# Nanobody replacements against a bacterial polymer-forming cytoskeletal protein

The target, a polymer-forming cytoskeletal protein from bacteria: MSRNNDFAGQYSRIENTTSLKGEIVSSGDFRVDGILEGSIKIKGKIVVGKEGLIDGTINCESADIEGKIKGKINVAGSINLRSTAIVEGEVTIGKLIVESGASLNAKCRMKKDELSDDIKILPKINKDHEKTA

The starting nanobody binder, numbered sequentially along its chain: QVQLVESGGGLVQPGGSLRLSCAASGFTFRYYVMNWYRQVPGQGLEWVTSIRPAGTATYADSVKGRFTVSRDNPKSTVSLQMNSLKPEDTGVYYCMAQGAVLSIIKHWGQGTQVTVSS

The predicted pose of the binder on its target:
Amino acid sequence: MSRNNDFAGQYSRIENTTSLKGEIVSSGDFRVDGILEGSIKIKGKIVVGKEGLIDGTINCESADIEGKIKGKINVAGSINLRSTAIVEGEVTIGKLIVESGASLNAKCRMKKDELSDDIKILPKINKDHEKTA
Amino acid sequence: QVQLVESGGGLVQPGGSLRLSCAASGFTFRYYVMNWYRQVPGQGLEWVTSIRPAGTATYADSVKGRFTVSRDNPKSTVSLQMNSLKPEDTGVYYCMAQGAVLSIIKHWGQGTQVTVSS
């Protein structure tokens, strides 16, 4: 069943019969039920179905994972690892949600936009006080 | 139950060809890097070729240009086309599946004999 409510609008999909070697760039949402070897850069949400395998680099706003991922994963917002998910490699994320049964064997780094923080980042350029997002 | 069953071995003259096949069952084949290894008499186990889930193949220098590995994910099979065979290709050829994710997981077949002699 290709239609479900994981996506708010149009999306693209790799079916489980398809393997792709290369780079995907999209401004929309994307579902992977097949094999991707390479990179995927999505401005929206990535869903990796139970039959999906991604080996490579992922950049997206949010992710919902039932399948398998190996590589570098950068999710600006939240990633949800469902009970069948298996993730290896390096993960940089804003929020991590893990269902019981998921396997996460990765170096994880949390992105936090701490108001407090402010800021130690700075080489502070100016003395503006602003909230980072 | 996990099984890897090799077939297609046999006796062939130098310069001849053979096609090995490995049929997999009991695990989800398309998530595995498939490998061929060989045991040459009097020598250790030698890596021959690997093929990743999406089909990217790599080869040992000794077989490059003569051997071609392929996989059929729907049928859960990996094949090795061996051309221009030499006596030094003689050995027992093993199929090995290694998880593309969770690469500590390895499954081995029982092997098939390839003999290259007149």
């Amino acid at each position: 069943m290709s239609r479900n409510n994981d996506f708010a609008g149009q999306y693209s999909r790799i079916e489980n019969t398809t393997s792709l070697k290369g780079e995907i760039v999209s401004s929309g949402d994307f579902r992977v039920d097949g094999i991707l070897e390479g990179s995927i850069k999505i401005k929206g949400k990535i869903v990796v179905g139970k039959e999906g395998l991604i080996d490579g680099t992922i950049n997206c706003e949010s992710a919902d994972i039932e399948g398998k991922i190996k590589g570098k994963i950068n999710v600006a917002g939240s990633i949800n690892l469902r009970s069948t998910a298996i993730v290896e490699g390096e993960v940089t994320i804003g929020k991590l949600i893990v269902e019981s049964g998921a396997s996460l064997n990765a170096k994880c780094r949390m992105k936090k936009d701490e108001l407090s923080d402010d800021i130690k980042i700075l080489p502070k350029i100016n003395k503006d006080h602003e909230k980072t997002a | 139950q996990v099984q890897l069953v090799e077939s297609g071995g046999g006796l062939v003259q130098p310069g001849g060809s053979l096609r090995l096949s490995c049929a997999a069952s009991g695990f989800t084949f398309r998530y595995y890097v498939m490998n061929w290894y060989r045991q040459v008499p009097g020598q250790g186990l030698e890596w021959v070729t690997s093929i990743r889930p999406a089909g990217t193949a790599t080869y040992a220098d000794s077989v490059k240009g003569r051997f071609t590995v392929s996989r059929d994910n729907p049928k859960s099979t990996v094949s090795l086309q061996m051309n221009s065979l030499k006596p030094e290709d003689t050995g027992v050829y093993y199929c090995m599946a290694q998880g593309a994710v969770l690469s500590i997981i390895k499954h081995w077949g029982q092997g098939t004999q390839v003999t290259v002699s007149s």

All structures and binding effects described here are computed, not measured in a laboratory.

## Lysine in place of Leu102

The binder's Leu102, in CDR3, rests against target Ile86 and makes a backbone hydrogen bond to target Glu88. What does lysine do here?

Result: Predicted affinity rises, and Lys102 is carried forward. The contacts are unchanged, so the gain may come from placing a positive charge near the acidic Glu88.

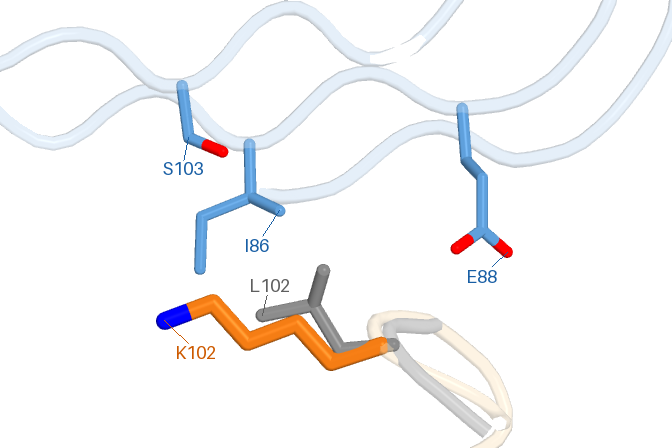
Lysine (orange) in place of Leu102 (gray), with target Ile86, Glu88 and Ser103 (blue). Throughout, dashed lines are the polar contacts of just the one model drawn; only those that persist from model to model count as bonds in the text.

## Arginine in place of Lys102

The binder's Lys102 now meets target Ile86 and Glu88. Does arginine, with the same charge, behave differently?

Result: Predicted affinity rises again, and Arg102 joins the best design so far. The same contacts persist and do not explain the gain, though arginine's broader charged group may suit Glu88.

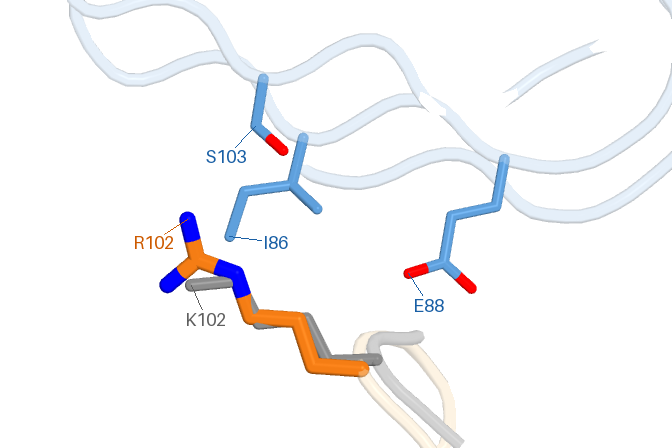
Arginine in place of Lys102, with target Ile86, Glu88 and Ser103.

## Phenylalanine in place of Val101

Next door in CDR3, Val101 nestles among target Lys68, Ile86 and Glu88. How does an aromatic ring fare?

Result: Predicted affinity falls sharply, so valine stays. Phenylalanine also reaches target Ile69 and Lys70, but binder Arg30 loses its salt bridge to target Glu51, while binder Pro53 and Arg102 leave target Leu53 and Ile86, respectively. The ring probably shifts the whole binder.

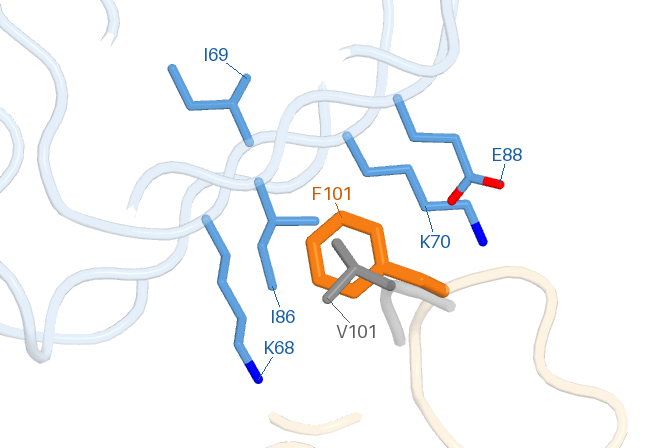
Phenylalanine in place of Val101, with target Lys68, Ile69, Lys70, Ile86 and Glu88.

## Tyrosine in place of Arg52

The binder's Arg52, in CDR2, lies against target Glu37 and forms salt bridges with it and target Asp55. What happens with tyrosine?

Result: A large fall in predicted affinity leaves Arg52 in place. The variant has no reliably modelled binding position, plausibly because a neutral ring cannot balance those acidic residues.

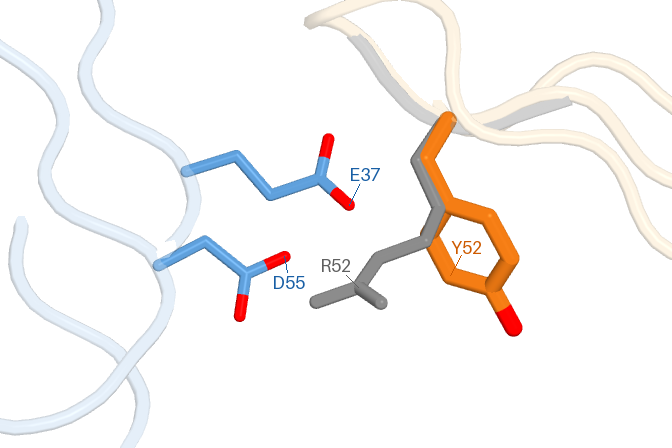
Tyrosine in place of Arg52, overlaid on the earlier design's pose, with target Glu37 and Asp55.

## Lysine in place of Arg30

In CDR1, Arg30 forms a salt bridge with target Glu51 and hydrogen-bonds to its backbone. Does switching to lysine matter?

Result: Predicted affinity holds about steady, and Arg30 is retained. Lysine keeps the salt bridge and trades the hydrogen bond for contact with target Ile35, suggesting that either positive side chain serves.

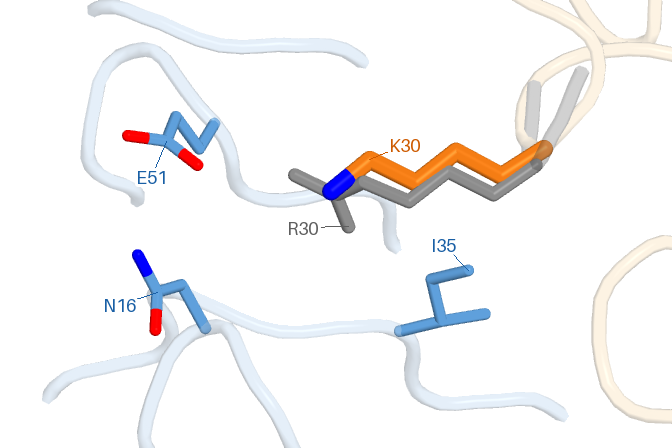
Lysine in place of Arg30, with target Asn16, Ile35 and Glu51.

## Aspartate in place of Thr56

Thr56, in CDR2, hydrogen-bonds to target Glu37. What follows if it becomes aspartate?

Result: Predicted affinity falls steeply, and the replacement is dropped. The binder can no longer be placed with confidence. Repulsion between aspartate and Glu37 is a likely cause.

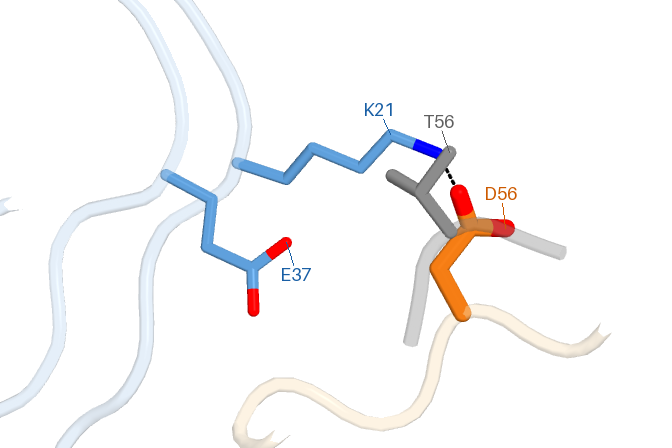
Aspartate in place of Thr56, with target Lys21 and Glu37.

## Valine in place of Thr56

Valine has nearly the shape of threonine. How does it compare with binder Thr56 and its hydrogen bond to target Glu37?

Result: Predicted affinity falls a long way, so threonine remains. Valine touches target Lys21 but has no hydroxyl for Glu37, which probably explains the loss. Binder Pro53 also leaves target Leu53, and new hydrogen bonds, from binder Ala54's backbone to Glu37 and binder Arg102 to target Ser103, do not compensate.

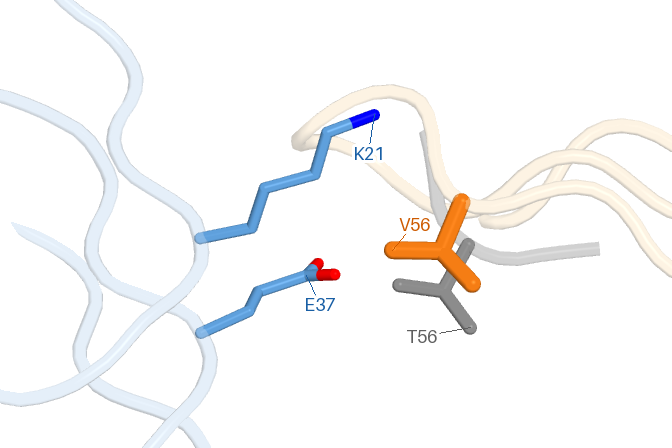
Valine in place of Thr56, with target Lys21 and Glu37.

## Methionine in place of Arg102

The binder's Arg102 leans on target Ile86, its backbone bonded to target Glu88. What about methionine, long and flexible but uncharged?

Result: Predicted affinity falls, and arginine is kept. Methionine preserves both contacts, which points to charge as arginine's advantage.

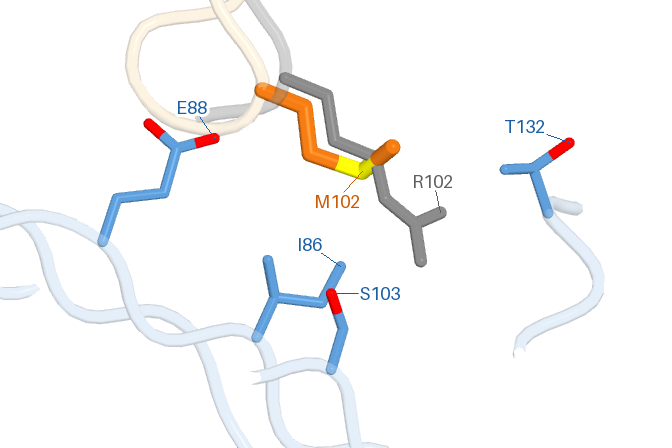
Methionine in place of Arg102, with target Ile86, Glu88, Ser103 and Thr132.

## Tyrosine in place of Ala100

Ala100, in CDR3, offers just a backbone hydrogen bond to target Lys70. What does tyrosine change?

Result: Predicted affinity falls heavily, and tyrosine is set aside. It keeps that bond, touches target Asp55 and Lys70, and hydrogen-bonds to Asp55. However, binder Arg102 loses its backbone bond to target Glu88, suggesting that the ring displaces the loop.

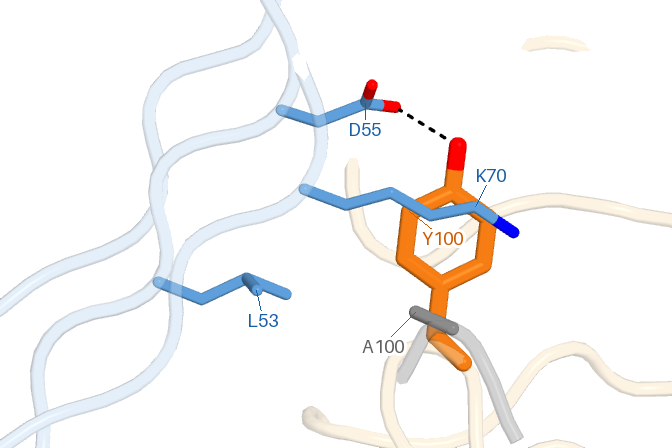
Tyrosine in place of Ala100, with target Leu53, Asp55 and Lys70.

## Isoleucine in place of Pro53

In CDR2, Pro53 covers the target's hydrophobic Ile35 and Leu53. How does isoleucine suit this patch?

Result: Predicted affinity falls, so proline stays. Isoleucine touches Ile35 alone. Binder Ala54 gains a backbone bond to target Glu37, but binder Arg30 loses its bond to the backbone of target Glu51. Proline's compact ring may fit the patch more closely.

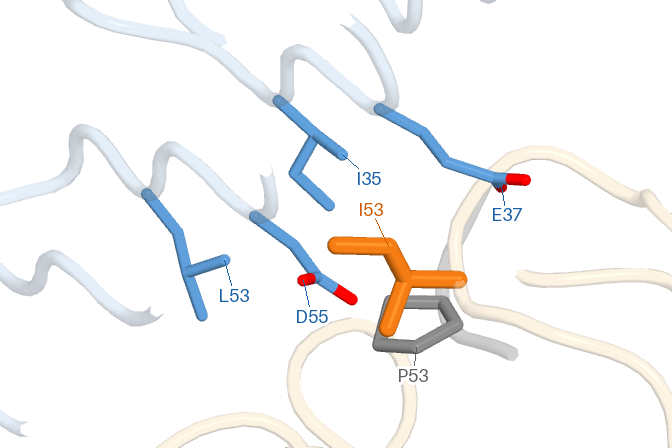
Isoleucine in place of Pro53, with target Ile35, Glu37, Leu53 and Asp55.

## Isoleucine in place of Arg52

The binder's Arg52 pairs with target Glu37 and Asp55. What does the branched, hydrophobic isoleucine do there?

Result: Predicted affinity falls sharply, and Arg52 remains. No dependable complex emerges. As with tyrosine, losing the positive charge is the likely reason.

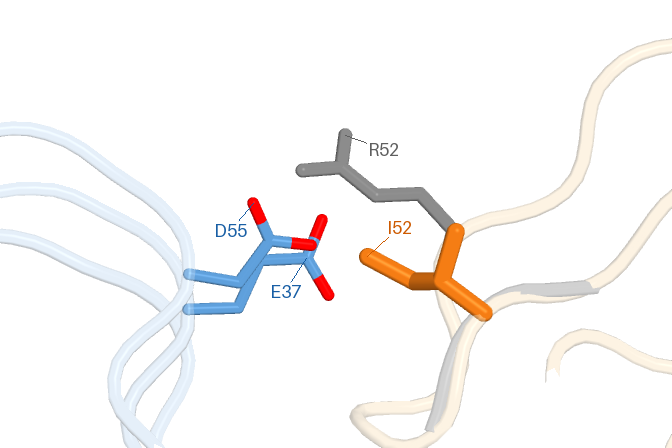
Isoleucine in place of Arg52, overlaid on the earlier design's pose, with target Glu37 and Asp55.

## Proline in place of Ser103

The binder's own Ser103, in CDR3, only grazes target Lys70. Does proline make a difference?

Result: The fall in predicted affinity is large, and serine stays. Proline still grazes Lys70, binder Val101 gains contact with target Ile69 and Lys70, and binder Ala54 gains a backbone bond to target Glu37. Yet binder Arg102 loses its backbone bond to target Glu88, perhaps because proline bends the adjoining chain.

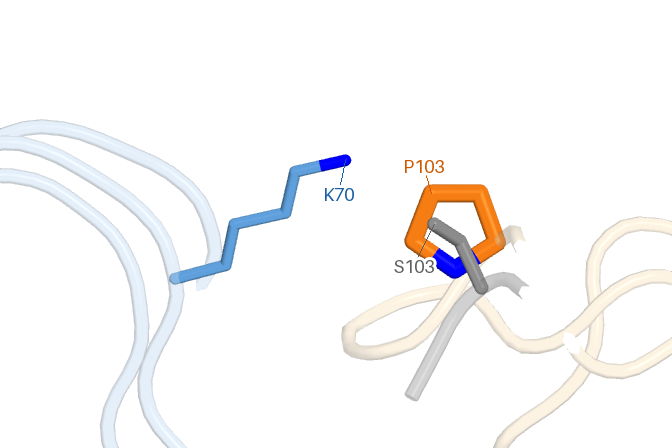
Proline in place of binder Ser103, with target Lys70.

## Phenylalanine in place of Arg102

The binder's Arg102 meets target Ile86 and bonds through its backbone to target Glu88. How does phenylalanine compare?

Result: Predicted affinity falls steeply, leaving arginine in place. The binding position becomes uncertain. Since methionine costs less, the rigid ring probably adds a penalty beyond the lost charge.

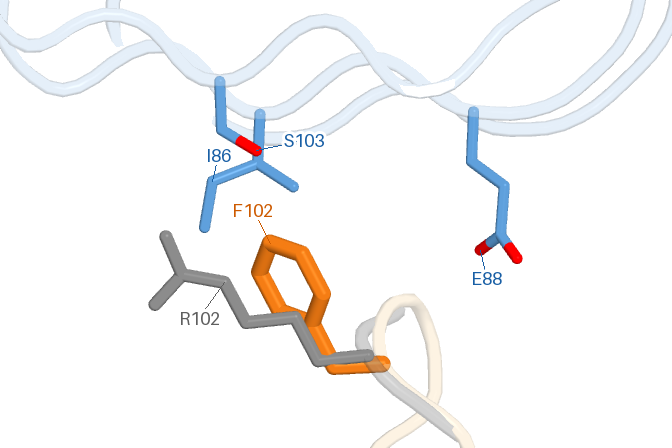
Phenylalanine in place of Arg102, with target Ile86, Glu88 and Ser103.

## Glutamine in place of Ala54

Ala54, in CDR2, sits against target Lys21 and Glu37. What happens with the longer, polar glutamine?

Result: Predicted affinity falls greatly, so alanine is retained. The prediction settles on no trustworthy arrangement, possibly because only a small side chain fits here.

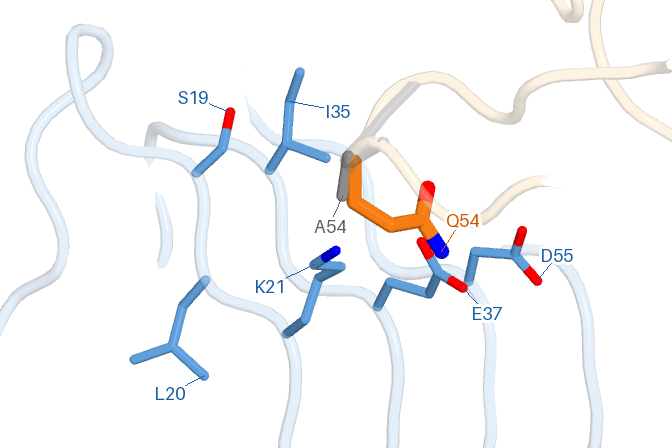
Glutamine in place of Ala54, overlaid on the earlier design's pose, with target Ser19, Leu20, Lys21, Ile35, Glu37 and Asp55.

## Leucine in place of Ala100

The binder's Ala100 still contributes only its backbone bond to target Lys70. What does leucine do?

Result: Predicted affinity rises, and Leu100 enters the best design so far. It keeps the bond and lies against target Leu53, Asp55 and Lys70. This packing apparently outweighs losing binder Arg30's bond to the target Glu51 backbone and binder Arg52's salt bridge to target Glu37. Unlike tyrosine, leucine leaves binder Arg102 bonded to target Glu88.

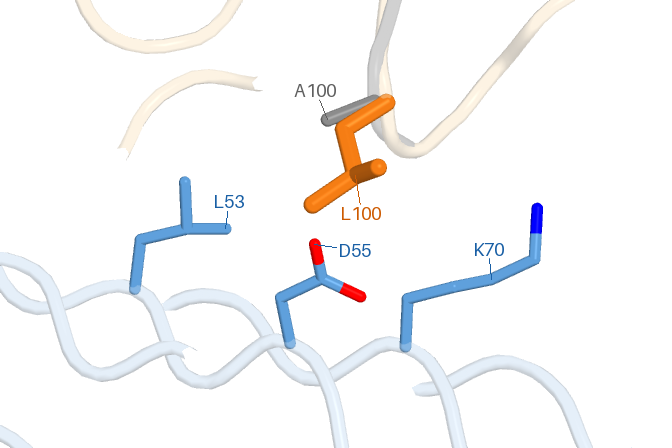
Leucine in place of Ala100, with target Leu53, Asp55 and Lys70.

## Asparagine in place of Arg52

The binder's Arg52 now touches target Glu37 and forms a salt bridge with target Asp55. How does the polar asparagine fare?

Result: Predicted affinity falls heavily, and arginine stays. Asparagine hydrogen-bonds to Glu37, but the Asp55 bridge disappears. Binder Arg30 also trades its salt bridge for bonds to the backbones of target Asn16 and Glu51. Polarity without charge seems insufficient.

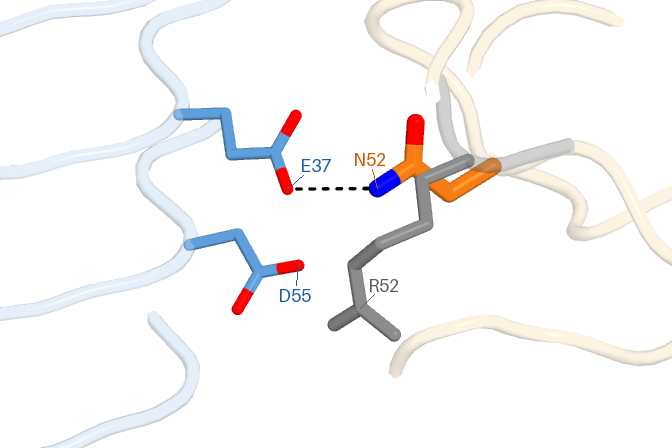
Asparagine in place of Arg52, with target Glu37 and Asp55.

## Proline in place of Val101

The binder's Val101 contacts target Lys68, Ile86 and Glu88. What does the similarly sized proline bring?

Result: A steep fall in predicted affinity keeps valine in place. Proline touches only Ile86, which binder Arg102 leaves. Binder Leu100 loses contact with target Asp55 and its backbone bond to target Lys70, although binder Arg30 regains its bond to target Glu51's backbone. Proline probably distorts CDR3.

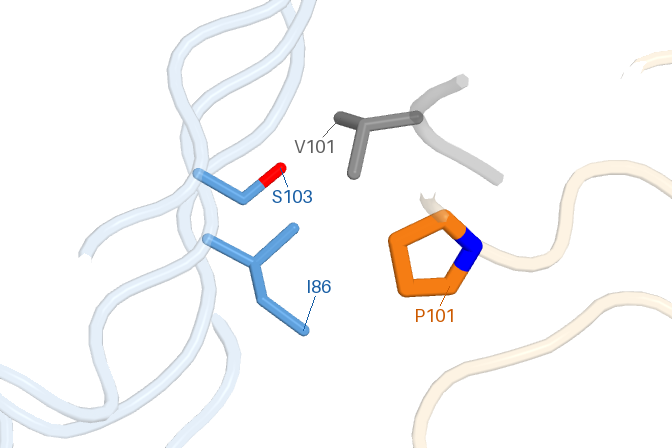
Proline in place of Val101, with the old binder overlaid on the new pose, beside target Ile86 and Ser103.

## Tryptophan in place of Thr56

The binder's Thr56 still hydrogen-bonds to target Glu37. What happens with tryptophan?

Result: Predicted affinity falls sharply, and threonine is kept. The backbones of binder Trp56 and Ala54 now bond to Glu37, while Tyr31 in CDR1 leaves target Leu53. Losing the small hydroxyl-bearing side chain again appears costly.

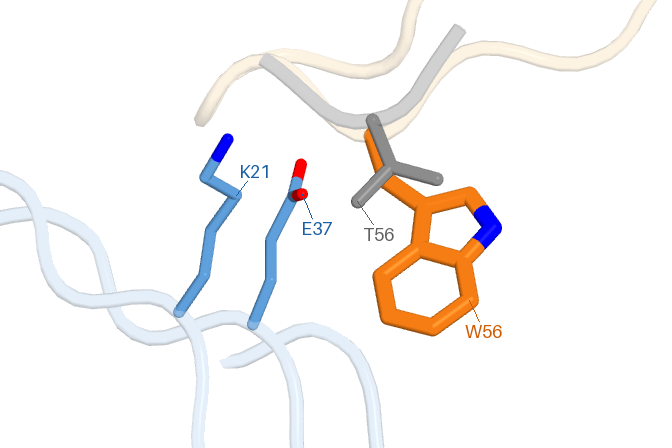
Tryptophan in place of Thr56, with target Lys21 and Glu37.

## What this target wants from a binder

The best design overall: QVQLVESGGGLVQPGGSLRLSCAASGFTFRYYVMNWYRQVPGQGLEWVTSIRPAGTATYADSVKGRFTVSRDNPKSTVSLQMNSLKPEDTGVYYCMAQGLVRSIIKHWGQGTQVTVSS

It carries leucine in place of Ala100 and arginine in place of Leu102. Its predicted affinity is far above the starting design's, and its interface is confidently modelled.

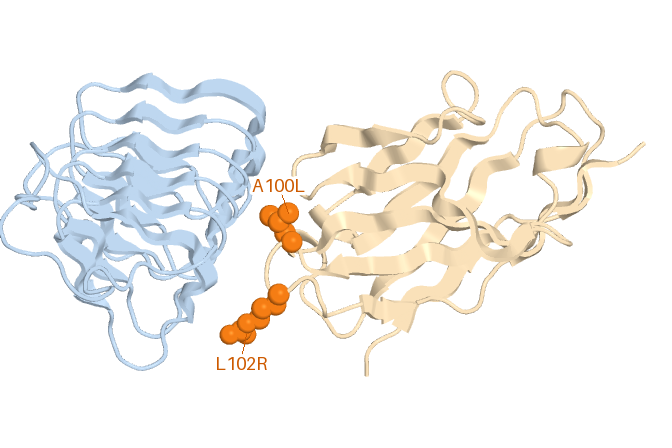
The final complex, with the target pale blue, the binder pale orange, and binder Leu100 and Arg102 as orange spheres.

In CDR3, the predictions favor leucine at 100 against target Leu53, Asp55 and Lys70, a compact valine at 101, and a positive side chain, preferably arginine, at 102 near target Glu88. Backbone hydrogen bonds to target Lys70 and Glu88 appear to anchor this loop.

In CDR2, they favor arginine at 52 and threonine at 56 facing the acidic patch of target Glu37 and Asp55, with proline at 53 and a small alanine at 54. In CDR1, either arginine or lysine at 30 pairs with target Glu51. Binder Tyr31 contacts target Glu51, Leu53 and Lys68, but its alternatives are untested.

The predictions disfavor removing the charge at binder position 52 or the hydroxyl at 56, glutamine at 54, aromatic rings at 100 to 102, and proline at 101 or 103. New local contacts seem to help only when they outweigh what they disturb elsewhere.